# Designing a minibinder for an ArCOG06342 family protein

Target sequence: MSQATFDDDLFEDAASEMRADVEASLDEARGALPEADAVWDVDADNTLGVLNALRSALDVEDAEDHLVDAKKWYTMGERADAFEDADDLAEEIEAVEDLLDDVTEAHEEVSDLASTVPQLRSALEEFEADDETEETDEEEADAEADADAEEAEA

Starting design: SSEEEKEKEEKYLKIANAFSALFFYYIEDGKFDKISKKLLRKIIILILKMRRIEKNGEKASEEEVRKLVKEMKEAVKEVRDVLNN

Predicted complex (target, then binder):
């Protein structure tokens, strides 16, 4: 009786601290998310600069780590029936997780573009050089012929 | 005494880190189902006791620390046994 009552009081204290752990971890995750302006008002000199700055702003590894911590505390407490407001905590976790998933997906897409766009630029430059070389060879031949013709006329 | 307090805190931190690492390792998604609610409540109480000793490191007796470490080791073993069947 007395032992069981003592353990119940300790559990209520521990449950309160664990709930605070969930909230503290969520606050850390929210604080590690990018600000809206950081993903919108990117200053750079060219497209690659914009992509690199955006990729950096979308790097949320710290926020993911904090979310993992929140989930660990939440899962332990929820499984132990420690939280009266477990559904509210789950909704808070899901909201952060959904946003992190969106940012992570955007980070992957920007990272892909940061690789693809320079490759495309190079391919277009090669195409322009090859096309220019073929046109230039034909135009040089035509220009040499025209230049020879102009000199002969002159 | 400041050096003794620092040595106690370092000892507690090593125990807390080891305990946390084992709990997080064994408390992955999907493995919580094997751990009874009674065991989880015990683990949560042990976490509270550990935090109180960390905050009161100057006031925790060596006997109290030894008792908690023993309880933590028993809880970790129980979790490992449950998860390994």
């Amino acid at each position: 009786m007395s032992q069981a009552t003592f353990d119940d009081d300790l559990f209520e204290d521990a449950a309160s601290e664990m709930r605070a752990d969930v909230e503290a971890s969520l606050d850390e995750a929210r604080g590690a998310l990018p600000e809206a302006d950081a993903v919108w008002d990117v200053d750079a000199d060219n497209t690659l600069g914009v992509l690199n700055a955006l990729r950096s702003a979308l790097d949320v590894e710290d926020a993911e780590d904090h979310l993992v911590d929140a989930k660990k505390w939440y899962t332990m407490g929820e499984r132990a029936d420690a939280f009266e407001d477990a559904d509210d905590l789950a909704e808070e976790i899901e909201a952060v997780e959904d946003l992190l998933d969106d940012v992570t997906e955007a980070h992957e897409e920007v990272s892909d573009l940061a690789s693809t766009v320079p490759q495309l630029r190079s391919a277009l430059e090669e195409f322009e050089a090859d096309d220019e070389t073929e046109e230039t060879d034909e135009e040089e031949a035509d220009a040499e012929a025209d230049a020879d013709a102009e000199e002969a006329e002159a | 005494s400041s050096e003794e307090e620092k040595e106690k805190e370092e000892k507690y931190l090593k125990i807390a880190n080891a305990f946390s690492a084992l709990f997080f390792y064994y408390i992955e998604d999907g493995k919580f189902d094997k751990i009874s609610k009674k065991l989880l409540r015990k683990i949560i109480i042990l976490i509270l006791k550990m935090r109180r000793i960390e905050k009161n490191g100057e006031k925790a007796s060596e006997e109290e620390v030894r008792k908690l470490v023993k309880e933590m080791k028993e809880a970790v073993k129980e979790v490992r046994d449950v998860l390994n069947n």

None of these binders has been made or tested, so all structures and effects on binding are predictions.

## Design 1

Problem: Binder Lys37 forms a salt bridge with target Asp81, while Ile44 sits against target Phe11, Ala14, Met18 and Met76. How do K37R and I44T compare with the starting design, the initial reference?

Solution: The pair is predicted to weaken binding, and no reliable pose emerges. Arginine keeps the charge, but small, polar threonine may suit that hydrophobic patch poorly.

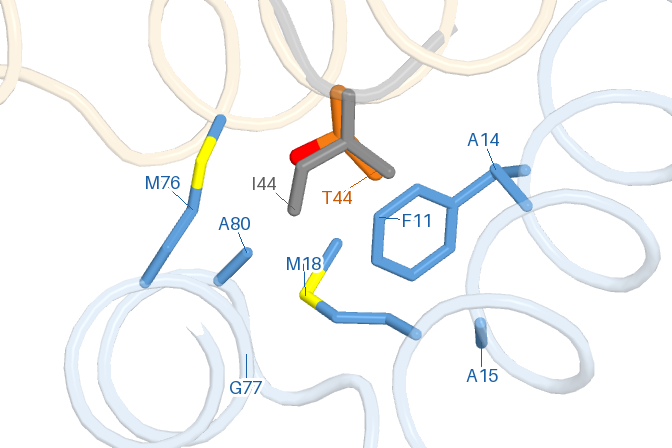
I44T near target Phe11, Ala14, Met18 and Met76, with the old side chain gray, the new one orange and target residues blue. Dashes in these pictures mark polar contacts in a single prediction; the text goes by what most predictions agree on, which may be fewer bonds.

## Design 2

Problem: Binder Arg41 touches target Phe11 and hydrogen-bonds to the Ala80 backbone; Leu48 meets target Asp13, Ala14 and Glu17. What do R41L and L48Q do?

Solution: They are predicted to be damaging, leaving the binder's placement uncertain. Leucine's side chain cannot supply arginine's hydrogen bond, which may contribute.

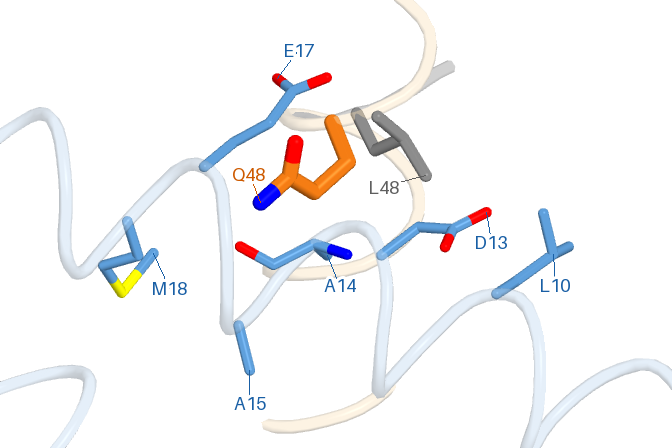
L48Q, overlaid on the reference pose, near target Asp13, Ala14 and Glu17.

## Design 3

Problem: Binder Phe24 rests against target Lys72 and Trp73; Arg51 forms salt bridges with target Glu17 and Asp21. What follows from F24Y and R51H?

Solution: Binding is predicted to weaken, with no dependable pose. Shorter and mostly neutral, histidine probably cannot replace those salt bridges, though tyrosine's hydroxyl could also interfere.

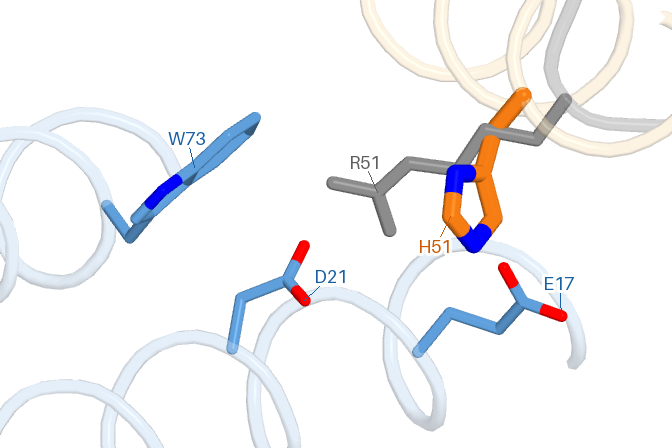
R51H beside target Glu17, Asp21 and Trp73.

## Design 4

Problem: Binder Asp29, in a loop, has no steady target contact; Arg51 pairs with target Glu17 and Asp21. How do D29Q and R51L fare?

Solution: This design is predicted to weaken binding, and its docking is unresolved. Removing a positive charge beside two carboxylates is a plausible cause.

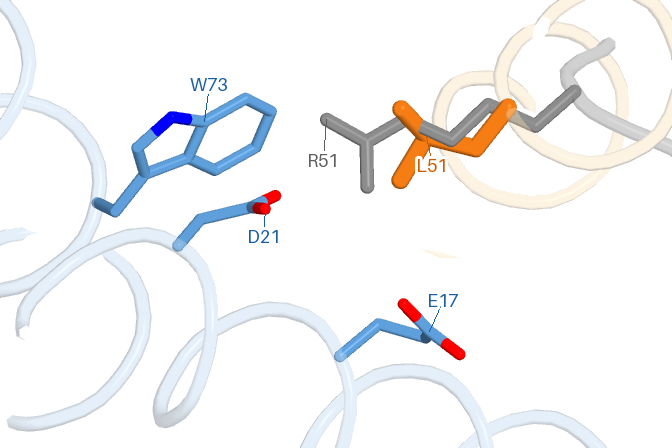
R51L beside target Glu17, Asp21 and Trp73.

## Design 5

Problem: Binder loop residue Phe32 lies against target Thr75, Met76 and Arg79; Leu48 touches target Asp13, Ala14 and Glu17. What about F32R with L48V?

Solution: The combination is predicted to be damaging and yields no trustworthy pose. Arginine may repel target Arg79, and valine may be too short for leucine's contacts.

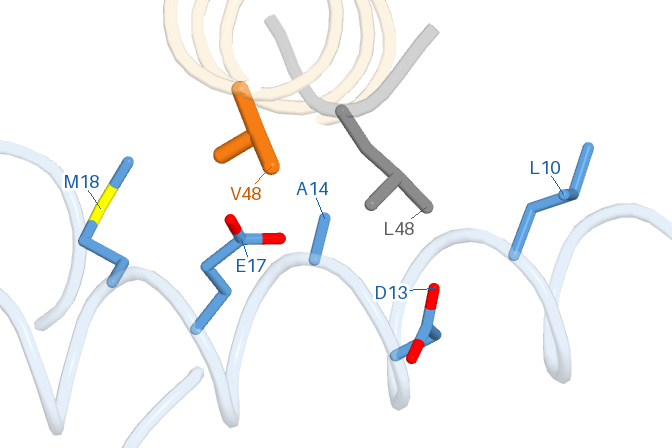
L48V near target Asp13, Ala14 and Glu17.

## Design 6

Problem: On the binder's second helix, Ile45 touches target Leu10 and Phe11, and Leu48 meets target Asp13, Ala14 and Glu17. What do I45Y and L48H do?

Solution: Together they are predicted to strengthen binding, and this design becomes the reference. Tyr45 contacts only target Leu10, while His48 meets target Ala14 and Met18 and hydrogen-bonds to Asp21. Binder Arg52 switches its salt bridge from target Asp13 to Glu17. Histidine's polar ring may suit this partly acidic surface, although neither substitution is tried alone.

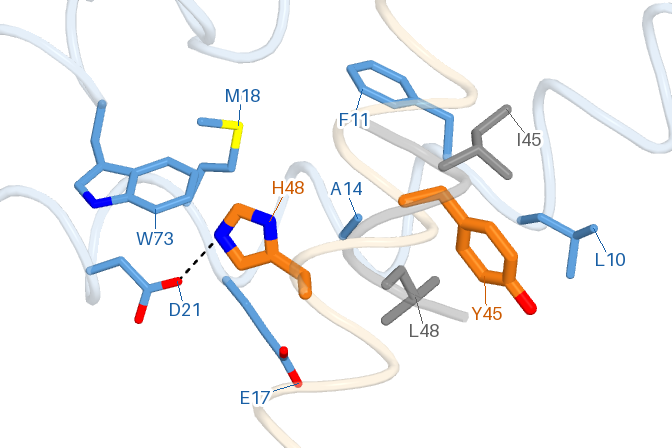
L48H and I45Y near target Leu10, Ala14, Met18 and Asp21.

## Design 7

Problem: Binder Ile43 now only grazes target Met76, and Tyr45 rests on target Leu10. What is the effect of I43Q and Y45D?

Solution: They are predicted to weaken binding greatly, with no reliable pose. Aspartate probably covers Leu10 poorly and adds negative charge near an already acidic target.

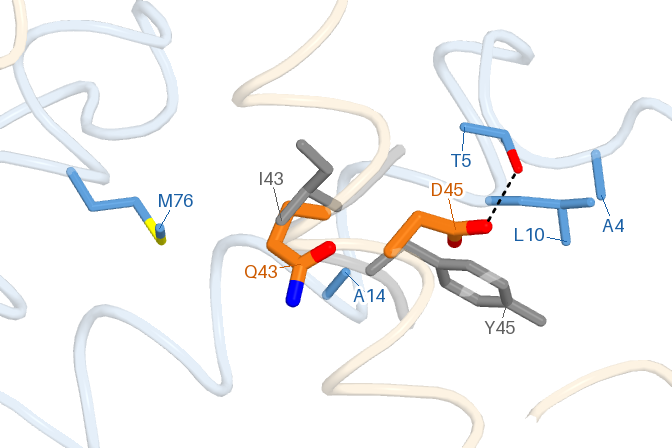
Y45D and I43Q near target Leu10 and Met76.

## Design 8

Problem: Binder Phe24 contacts target Lys72 and Met76. Arg41 touches target Phe11, hydrogen-bonds to the Ala80 backbone and now pairs with Asp8. How do F24Y and R41G fare?

Solution: This pair is predicted to be severely damaging, and the binder's position is unclear. Glycine forfeits arginine's side-chain interactions and may loosen the helix.

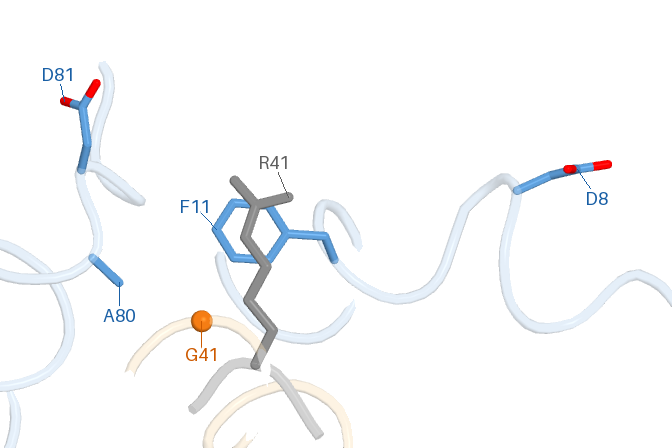
R41G near target Asp8, Phe11 and Ala80.

## Design 9

Problem: Binder Phe24 meets target Lys72 and Met76, while Arg51 now just brushes target Trp73. What happens with F24W and R51F?

Solution: Binding is predicted to weaken. Trp24 adds target Thr75, and Phe51 contacts target Asp21 and Trp73. However, the binder shifts: Ile44 loses target Phe11, and Arg52 loses its bridge to target Glu17. The larger rings may gain local contacts at the expense of overall fit.

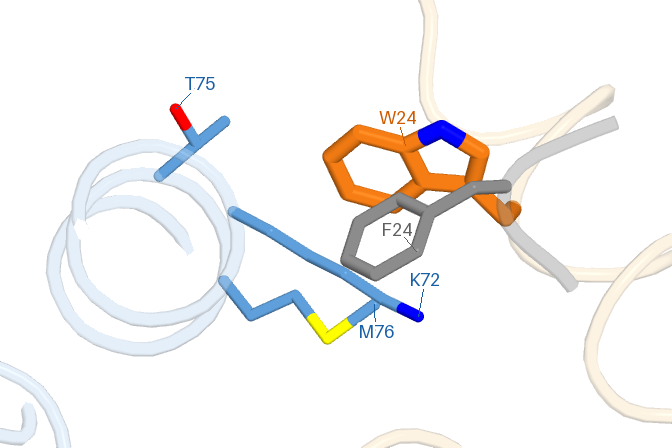
F24W beside target Lys72, Thr75 and Met76.

## Design 10

Problem: Binder Phe24 touches target Lys72 and Met76; Ile44 nestles among target Phe11, Met18 and Met76. What do F24Y and I44N do?

Solution: They are predicted to weaken binding sharply, leaving no credible pose. Burying asparagine's amide in a hydrophobic patch is probably costly, though tyrosine may share responsibility.

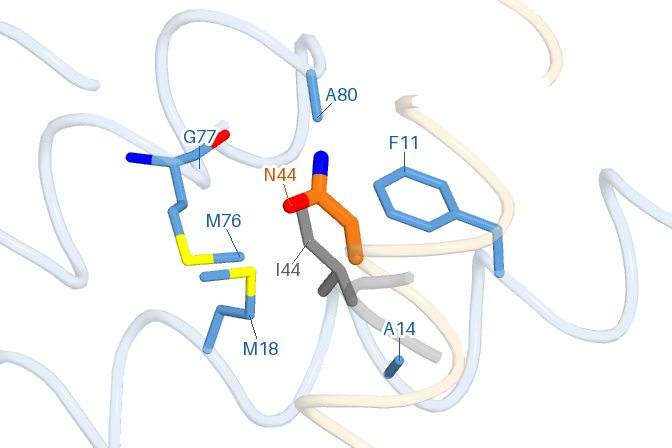
I44N, overlaid on the reference pose, near target Phe11, Met18 and Met76.

## Design 11

Problem: Binder Arg41 engages target Asp8, Phe11 and Ala80; His48 hydrogen-bonds to target Asp21. How do R41W and H48N compare with the reference?

Solution: The substitutions are predicted to be highly damaging, with placement unresolved. Tryptophan cannot form arginine's salt bridge, and asparagine may lack histidine's reach.

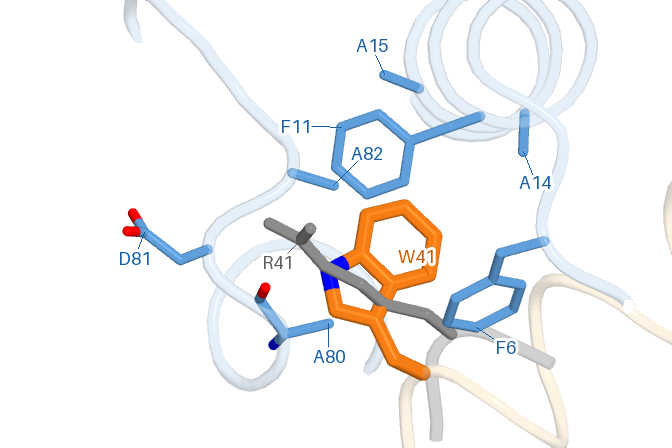
R41W near target Phe11, Ala80 and Asp81.

## Design 12

Problem: Binder Phe23, on the first helix, touches target Met76, and Tyr45 touches target Leu10. What follows from F23V and Y45V?

Solution: This design is predicted to be strongly advantageous and becomes the reference. Val23 scarcely reaches target Met76, but Val45 contacts both Leu10 and Phe11 on the target. Binder Ile44 regains target Ala14, and His48 moves its hydrogen bond from target Asp21 to Glu17. Smaller side chains may let the helices settle better, though their separate contributions are unknown.

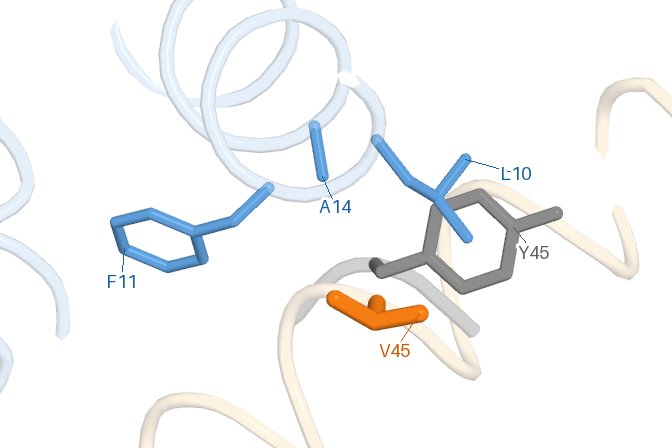
Y45V beside target Leu10, Phe11 and Ala14.

## Design 13

Problem: Binder Val45 covers target Leu10 and Phe11; Asn84, on the third helix, has no lasting target contact. What about V45K and N84A?

Solution: The pair is predicted to weaken binding. Lys45 keeps both contacts and Ala84 gains none, so contacts alone offer no explanation. A charge may be unwelcome beside these hydrophobic residues.

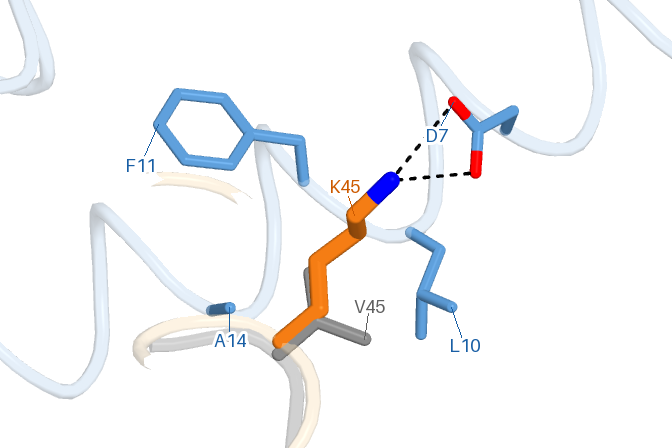
V45K near target Asp7, Leu10 and Phe11.

## Design 14

Problem: Binder Phe24 meets target Lys72, Trp73 and Met76; Ile44 meets target Phe11, Ala14, Met18 and Met76. How do F24D and I44V fare?

Solution: They are predicted to be damaging. Val44 retains isoleucine's partners, whereas Asp24 only skims target Lys72. Losing the aromatic ring's packing seems the likelier cause.

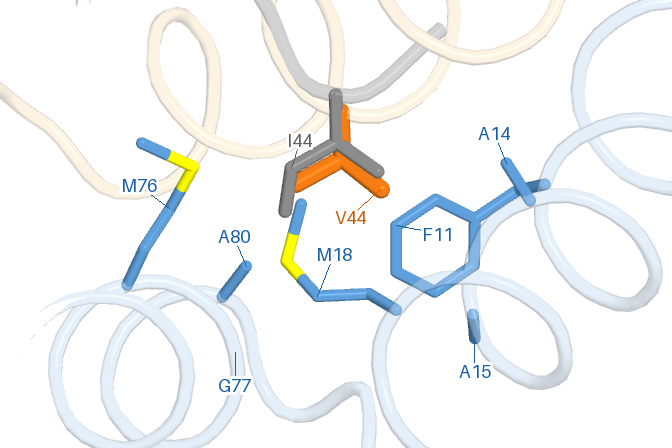
I44V among target Phe11, Ala14, Met18 and Met76.

## Design 15

Problem: Binder loop residue Ile27 has no steady target contact; Lys37 touches target Ala80 and pairs with Asp81. What do I27Y and K37E do?

Solution: Binding is predicted to weaken substantially. Tyr27 reaches target Thr75, but Glu37 puts a negative charge beside target Asp81. Trading a salt bridge for repulsion probably outweighs the added contact.

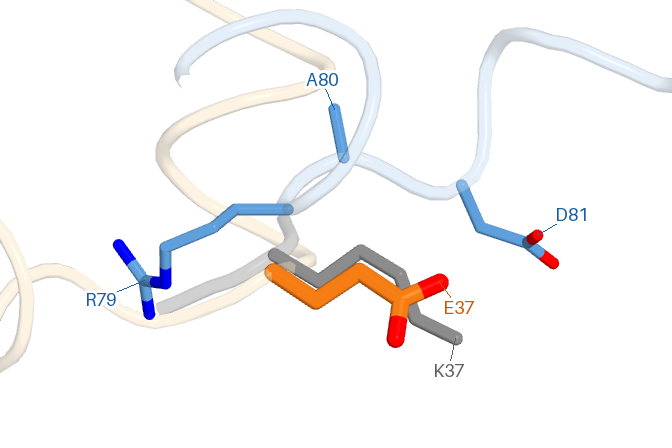
K37E beside target Arg79, Ala80 and Asp81.

## Design 16

Problem: Binder Ile47 touches target Trp73; His48 meets target Asp13 and Ala14 and hydrogen-bonds to Glu17. What happens with I47L and H48R?

Solution: The pair is predicted to be very damaging. Leu47 adds target Met76, and Arg48 forms a salt bridge with target Asp21 and a hydrogen bond to the Glu17 backbone. Yet binder Ser20 loses target Trp73, and Phe32 loses target Thr75 and Met76. Accommodating the long arginine may disturb packing elsewhere.

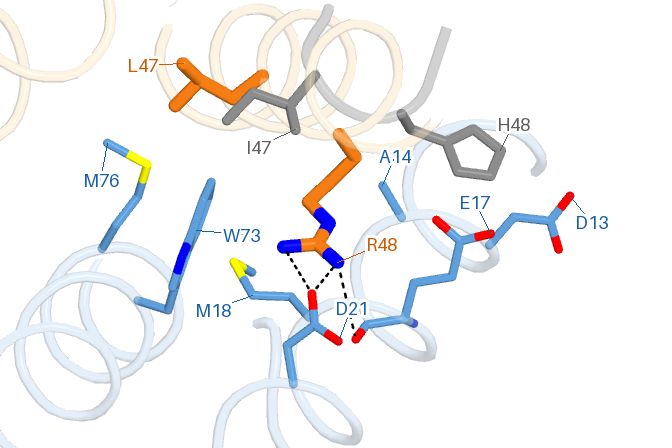
H48R and I47L near target Glu17, Asp21, Trp73 and Met76.

## What the predictions favor

Design 12 is the best overall, carrying F23V, I45V and L48H relative to the start. Its interface is confidently modelled, and it is predicted to bind far more strongly than the starting design.

Final sequence: SSEEEKEKEEKYLKIANAFSALVFYYIEDGKFDKISKKLLRKIIVLIHKMRRIEKNGEKASEEEVRKLVKEMKEAVKEVRDVLNN

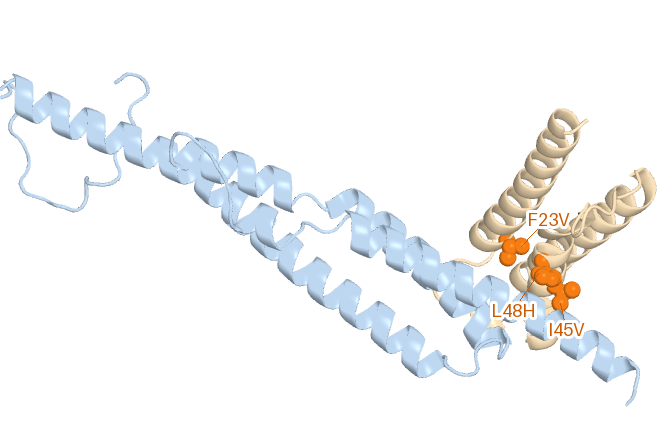
The final complex, with the target pale blue, the binder pale orange and side chains that differ from the start as orange spheres.

The predictions favor a hydrophobic center: binder Ile44 against target Phe11, Ala14, Met18 and Met76, with compact Val45 against target Leu10 and Phe11. Binder Phe24, Phe32 and Ile47 cover the target stretch from Lys72 to Met76, while position 23 can be small.

Around this center, they favor positive and hydrogen-bonding side chains: binder Lys37 for target Asp81, Arg41 for the target's Ala80 backbone, His48 and Arg52 for target Glu17, and Arg51 for target Glu17 and Asp21.

Because substitutions come in pairs, individual effects remain inferences. Still, the predictions discourage polar residues at binder position 44, charges at 32 or 45, an acid at 37, and replacing Phe24, Arg41 or Arg51. They also disfavor longer or bulkier side chains that gain local contacts while disrupting the wider fit.